User: The target is a YhcH/YjgK/YiaL family protein from the PVC group.

Target sequence: MILDTLENSARYESLNSRFAKAFAYLRTVDGTQPLGRFDLDGDHCFALVQTYDTKPMEKAKFEAHRKYIDVQFIYSGRETILWAPLVAMQEETMAYNEEKEAALWKLIPDVTPLHLSGGHFAILYPQDAHAPCIEWDKPEQVFKVVIKVAVE

Starting minibinder: MTKKEKLIEKMQELAKKYDADHFVNGMVKRGGFEKAFENLDSYLYNLKFYADKEDFDELIESLKEIL

Structure prediction before any mutation:
Amino acid sequence: MILDTLENSARYESLNSRFAKAFAYLRTVDGTQPLGRFDLDGDHCFALVQTYDTKPMEKAKFEAHRKYIDVQFIYSGRETILWAPLVAMQEETMAYNEEKEAALWKLIPDVTPLHLSGGHFAILYPQDAHAPCIEWDKPEQVFKVVIKVAVE
Amino acid sequence: MTKKEKLIEKMQELAKKYDADHFVNGMVKRGGFEKAFENLDSYLYNLKFYADKEDFDELIESLKEIL
Repeated sequence: MILDTLENSARYESLNSRFAKAFAYLRTVDGTQPLGRFDLDGDHCFALVQTYDTKPMEKAKFEAHRKYIDVQFIYSGRETILWAPLVAMQEETMAYNEEKEAALWKLIPDVTPLHLSGGHFAILYPQDAHAPCIEWDKPEQVFKVVIKVAVE
Repeated sequence: MTKKEKLIEKMQELAKKYDADHFVNGMVKRGGFEKAFENLDSYLYNLKFYADKEDFDELIESLKEIL
């Protein structure tokens, strides 16, 4: 797992052949992008542009992916992404589903909160279980871009 | 209620069952029904991720009947 600011993103571009493309796209985000999916390199690299109000921790759902790395970028607002290693997951609520490309688990007691605000990103690998969309202290509107990057 | 309002309300009800209504409720509150409807595909994408296949397919069939 990596947590950093977009200003520092260049230092991570050697970790995957498509990260340069992902971060180049994120540098163009100004909050005017339409919601939805936008392909950067077909199914190998695509952006999901989202906006929503953050939810309370009690509604957290842990997820993990097998075929994609998440680059979760907050353009505006404040969001908590709960983090734990995949091996710490306990009660599975959805077995790995190929169509959704995810598995789901219930909230566990021992988690690391990642606090993101405008200009911050997290890189989440398949071994990084995460519960996104969580409030800091109250519901807040976020504008977020998730880049899905195929594992190499 | 209009057809569009019924459609958004059905979507909100299912999303609430799966703790996923955060994707649509704020937009309705701030931008009203029309703004939420403009982004319908995005909300359906997110709901498809969280909801059971049977529940989601039932929603889609209901939406087709409304439209």

Expert: However plausible, the structures and binding effects described here are predictions, not measurements.

User: What does p.Ser42Val/p.Phe49Ile do to the binder?

Expert: It outperforms the starting design in silico and becomes the incumbent. In helix 3, Val42 rests against target Leu35, which serine only grazed, plausibly a better hydrophobic match. Ile49 gives up phenylalanine's packing against target Glu63, Lys100, Ala102 and Leu104 but keeps the backbone hydrogen bond to Lys100. Binder Tyr50 picks up target Glu63 and Leu104, while binder Asn46 loses its hydrogen bond to target Gln50. Neither mutation can be credited alone.

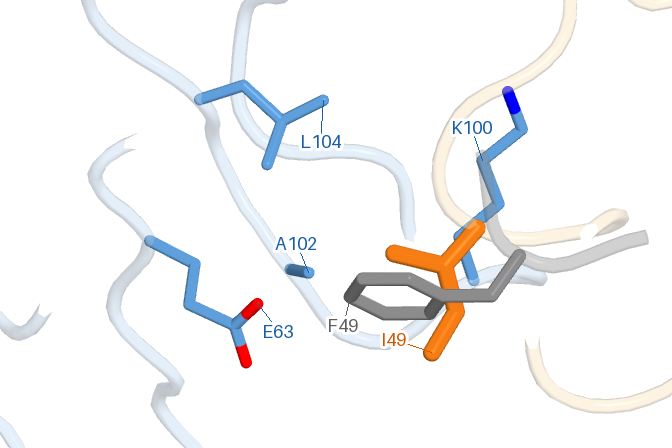
Mutation p.Phe49Ile, with the old side chain gray, the new one orange, and target Glu63, Lys100, Ala102 and Leu104 blue. In every panel, a dashed line is a polar contact in that particular model; the text counts only contacts that most of the models share.

User: How about p.Phe23Tyr/p.Lys29Arg?

Expert: This roughly ties with the incumbent in silico and is not kept. In helix 2, Tyr23 lies against target Tyr52 and Cys133, as phenylalanine did. Arg29 forms a salt bridge with target Asp53 where lysine had no lasting contact, yet the pair brings no net gain.

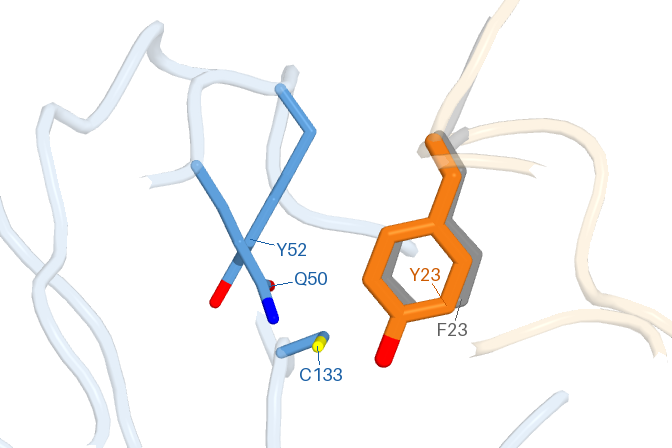
Mutation p.Phe23Tyr beside target Gln50, Tyr52 and Cys133.

User: And p.Leu7Phe/p.Phe23Tyr?

Expert: The pair outperforms the incumbent in silico, so both mutations carry forward. Position 7, in helix 1, has no stable contact with the target before or after, and ring 23 still meets target Tyr52 and Cys133. The contacts do not explain the gain, though Phe7 might improve the binder's own packing.

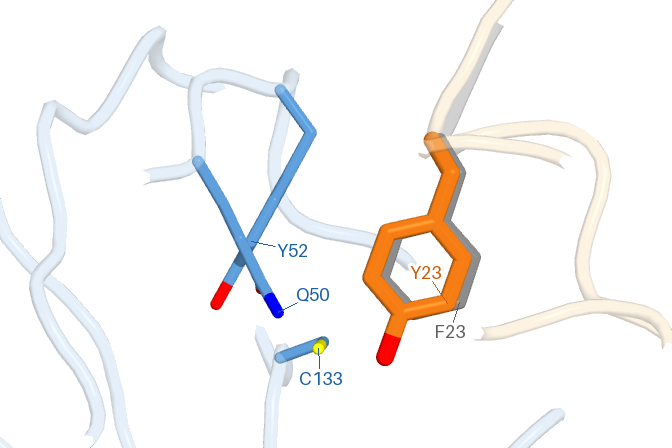
Mutation p.Phe23Tyr with target Gln50, Tyr52 and Cys133.

User: What happens with p.Tyr18Trp/p.Met27Leu?

Expert: It underperforms the incumbent by a wide margin in silico. Trp18, in helix 1, skims target Lys61 just as tyrosine did. Leu27, in helix 2, settles against target Leu35, which methionine only brushed, while binder Val42 shifts from there to target Gly36. Binder Asp19 loses its contacts with target Lys55 and Lys59, suggesting that a local gain comes at a greater cost elsewhere.

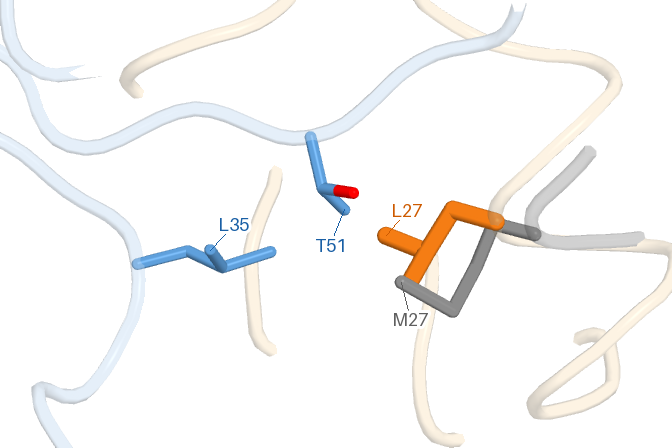
Mutation p.Met27Leu near target Leu35 and Thr51.

User: How does p.Asp21Gln/p.Tyr23Glu fare?

Expert: In silico, it underperforms badly. Both sites are in helix 2. Gln21 loses a faint contact with target Lys59, and Glu23 hardly reaches target Tyr52, where the ring packed against both Tyr52 and Cys133. A carboxylate is probably a poor substitute on that surface. Binder Asp19 also trades its backbone hydrogen bond to target Lys55 for a salt bridge with target Lys59.

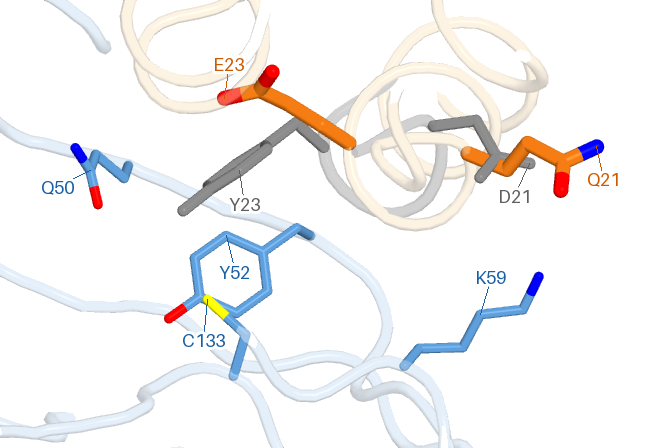
Mutations p.Asp21Gln/p.Tyr23Glu with target Gln50, Tyr52, Lys59 and Cys133.

User: What about p.Asp19Asn/p.Gly26Glu?

Expert: This trial greatly underperforms in silico. The variant cannot be placed reliably on the target, so only the old contacts offer clues. Binder loop residue Asp19 makes a backbone hydrogen bond to target Lys55 and lies against Lys59 and Lys61, while Gly26 in helix 2 grazes target Asp53. Removing a negative charge near lysines and adding one near aspartate could both hurt.

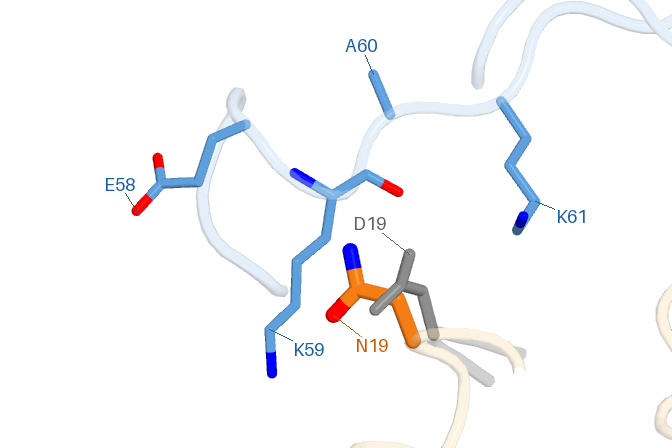
Mutation p.Asp19Asn, overlaid on the earlier design's pose, with target Glu58, Lys59, Ala60 and Lys61.

User: And p.Gly26His/p.Ile49Asp?

Expert: It underperforms severely in silico, with no dependable binding arrangement. Histidine may be too bulky where glycine approached target Asp53. Binder Ile49 made a backbone hydrogen bond to target Lys100, and aspartate might be costly to shield from water there. Either explanation is tentative.

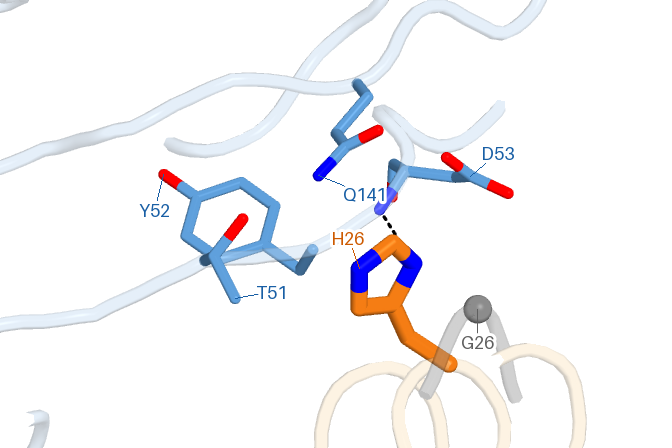
Mutation p.Gly26His with target Thr51, Tyr52, Asp53 and Gln141.

User: What comes of p.Tyr23Phe/p.Tyr45Leu?

Expert: The variant heavily underperforms the incumbent in silico. Phe23 retains the packing against target Tyr52 and Cys133, but Leu45 in helix 3 scarcely reaches target Leu48, where tyrosine rested. The shorter side chain is the more visible suspect, although the missing hydroxyl at binder position 23 may also matter.

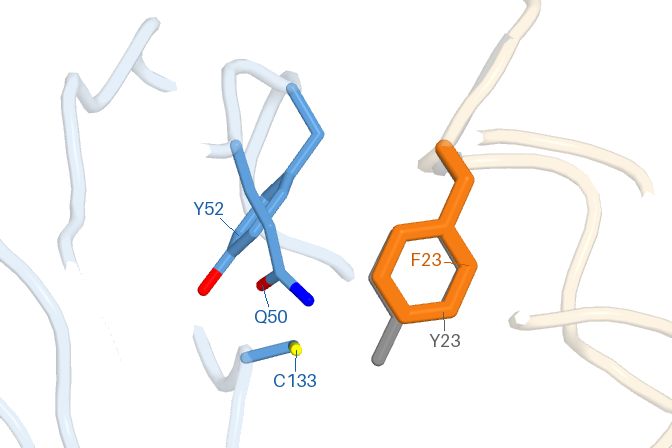
Mutation p.Tyr23Phe beside target Gln50, Tyr52 and Cys133.

User: How does p.Gly26Ala/p.Asn46Ala compare?

Expert: It underperforms sharply in silico. Ala26 presses against target Tyr52, whereas glycine only skimmed Asp53, and Ala46 in helix 3 loses a light touch on target Gln50. Binder Tyr23 leaves target Cys133, and binder Asp19 leaves target Lys61. Even a methyl group at position 26 may displace helix 2, though its effect is not isolated.

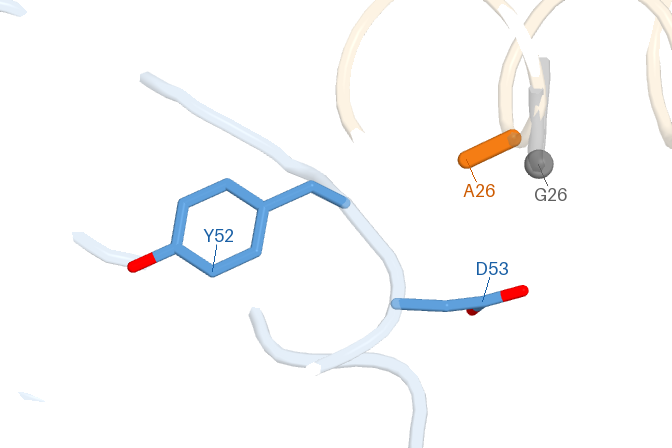
Mutation p.Gly26Ala near target Tyr52 and Asp53.

User: What does p.Lys29Asn/p.Lys48Val do?

Expert: Against the incumbent, it underperforms greatly in silico. Lys48 in helix 3 packed and formed a salt bridge with target Glu99, and made a backbone hydrogen bond to target Lys100. Valine merely brushes Lys100, and binder Asn29 loses a slight contact with target Asp53. Removing positive charges near these acids probably outweighs the restored hydrogen bond from binder Asn46 to target Gln50.

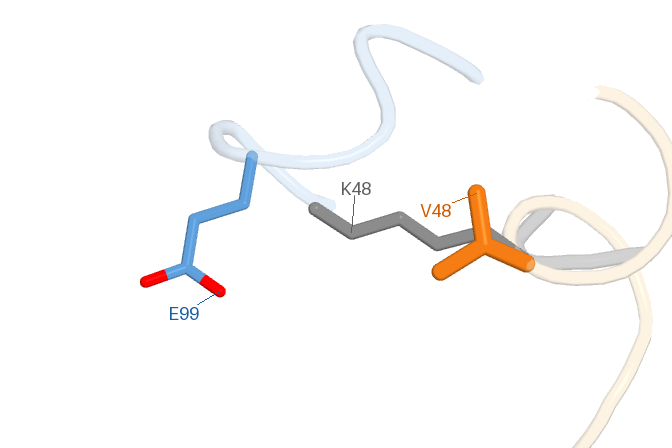
Mutation p.Lys48Val beside target Glu99.

User: And p.Asp19Met/p.His22Arg?

Expert: This pair underperforms drastically in silico and yields no trustworthy pose. His22 in helix 2 nestled among target Tyr52, Lys55 and Cys133. A long, positive arginine may fit poorly beside that lysine, while methionine removes the binder loop's negative charge from the same neighborhood.

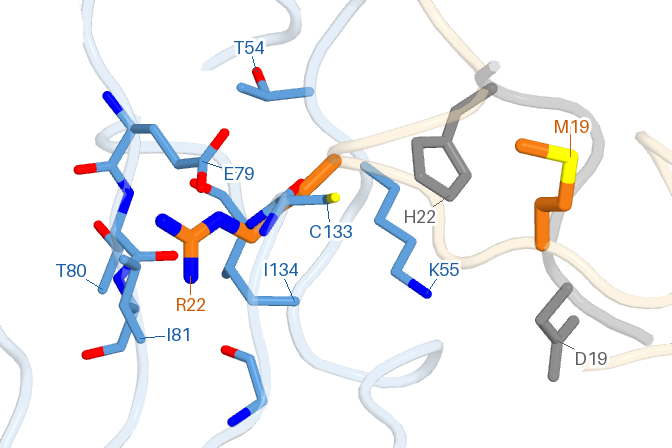
Mutations p.Asp19Met/p.His22Arg, overlaid on the earlier design's pose, with target residues including Thr54, Lys55 and Cys133.

User: What about p.Tyr18Val/p.Ile49Val?

Expert: In silico it comes out about level, and the incumbent stays. Binder Val18 grazes target Lys61 as tyrosine did, and binder Val49 preserves the backbone hydrogen bond to target Lys100. Neither old side chain packed firmly against the target, which may explain why valines are tolerated.

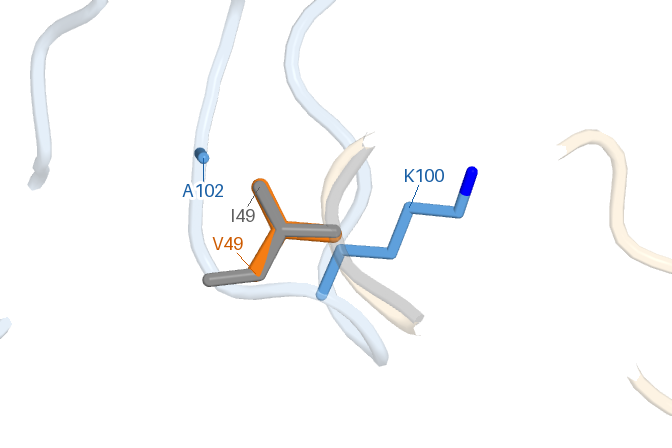
Mutation p.Ile49Val near target Lys100 and Ala102.

User: How does p.His22Asn/p.Ile49Asn turn out?

Expert: It underperforms by a large margin in silico, and its placement is uncertain. Asparagine probably cannot reproduce the packing of the binder's histidine ring against target Tyr52, Lys55 and Cys133. A polar replacement for binder Ile49, which bonded to target Lys100 through the backbone, may add to the cost.

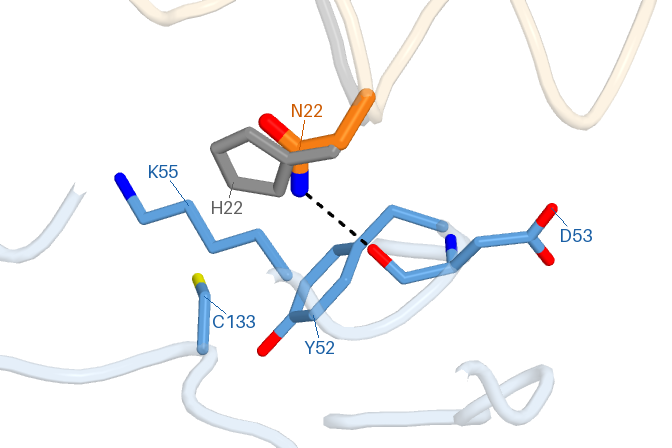
Mutation p.His22Asn with target Tyr52, Asp53, Lys55 and Cys133.

User: What happens with p.Arg30Tyr/p.Tyr43Thr?

Expert: It outperforms the incumbent in silico and takes its place. Arg30 in helix 2 formed a salt bridge with target Asp53 and leaned on Gln141. Tyr30 lies across target Thr51, Asp53 and Gln141 and hydrogen-bonds to Asp53, so broader packing may compensate for the lost charge. Position 43 in helix 3 has no lasting target contact either way, but could contribute indirectly.

Binder Tyr18 and Asp41 gain hydrogen bonds to target Lys61 and Arg37, respectively. Binder Met27 replaces Val42 against target Leu35, and binder Ile49 loses its bond to target Lys100.

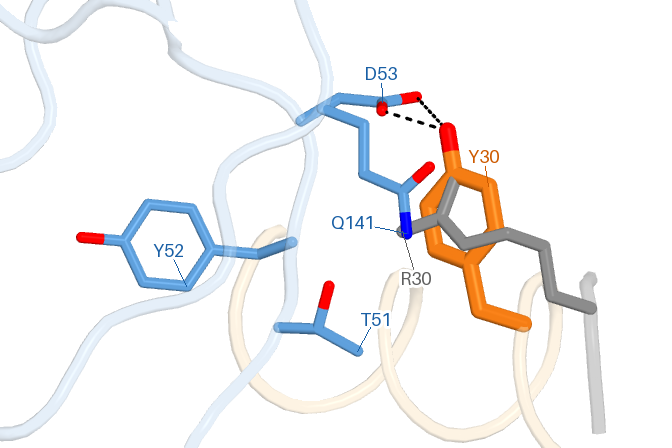
Mutation p.Arg30Tyr, with the old binder overlaid on the new pose, beside target Thr51, Tyr52, Asp53 and Gln141.

User: And p.Val42Lys/p.Lys53Ile?

Expert: That combination strongly underperforms in silico. Binder Val42 sat against target Gly36, Leu48 and Gln50, whereas lysine only brushes target Arg37, probably too long for the site and unfavorably charged. Ile53 in helix 4 exchanges a faint contact with target Glu99 for packing against Lys100. Despite new salt bridges elsewhere, binder Tyr18 and Asp19 lose their backbone hydrogen bonds to the target.

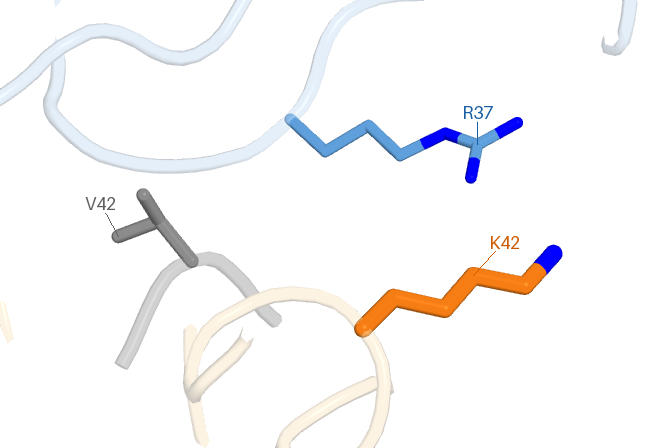
Mutation p.Val42Lys, with the old binder overlaid on the new pose, near target Arg37.

User: How about p.His22Asn/p.Val42Glu?

Expert: It underperforms the incumbent in silico. Binder Asn22 only skims target Tyr52, Lys55 and Cys133, where histidine packed. Binder Glu42 keeps target Gly36 and Gln50, adding a hydrogen bond to the latter, but loses Leu48. The new polar contact seems insufficient to repay the packing lost at both sites.

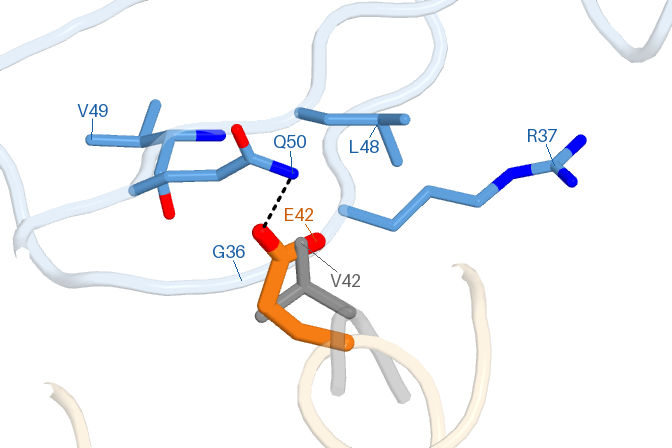
Mutation p.Val42Glu with target Gly36, Arg37, Leu48, Val49 and Gln50.

User: Which design is best overall, and what does this target want?

Expert: The best carries p.Leu7Phe/p.Phe23Tyr/p.Arg30Tyr/p.Ser42Val/p.Tyr43Thr/p.Phe49Ile. It far outperforms the start in silico, with a confidently predicted interface.

Its sequence: MTKKEKFIEKMQELAKKYDADHYVNGMVKYGGFEKAFENLDVTLYNLKIYADKEDFDELIESLKEIL

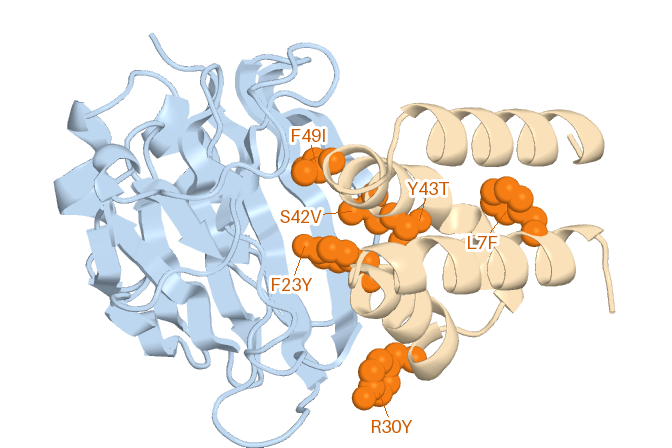
The whole final complex, with the target pale blue, the binder pale orange, and side chains that differ from the start as orange spheres.

The predictions favor rings along binder helix 2: His22 and Tyr23 against target Tyr52 and Cys133, and Tyr30 across target Thr51, Asp53 and Gln141. On helix 3, they favor a compact, hydrophobic Val42 and an aromatic Tyr45 near target Leu48, while binder Tyr50 meets target Glu63 and Leu104. Complementary charges also appear useful, with binder Asp19 among target Lys55, Lys59 and Lys61, and binder Lys48 beside target Glu99.

Because the mutations come in pairs, preferences at single positions remain inferences. On the binder, the predictions favor keeping glycine at 26 and isoleucine or valine at 49, and avoiding charge at 23 or 42, polar residues at 49, and the loss of the rings at 22 and 45.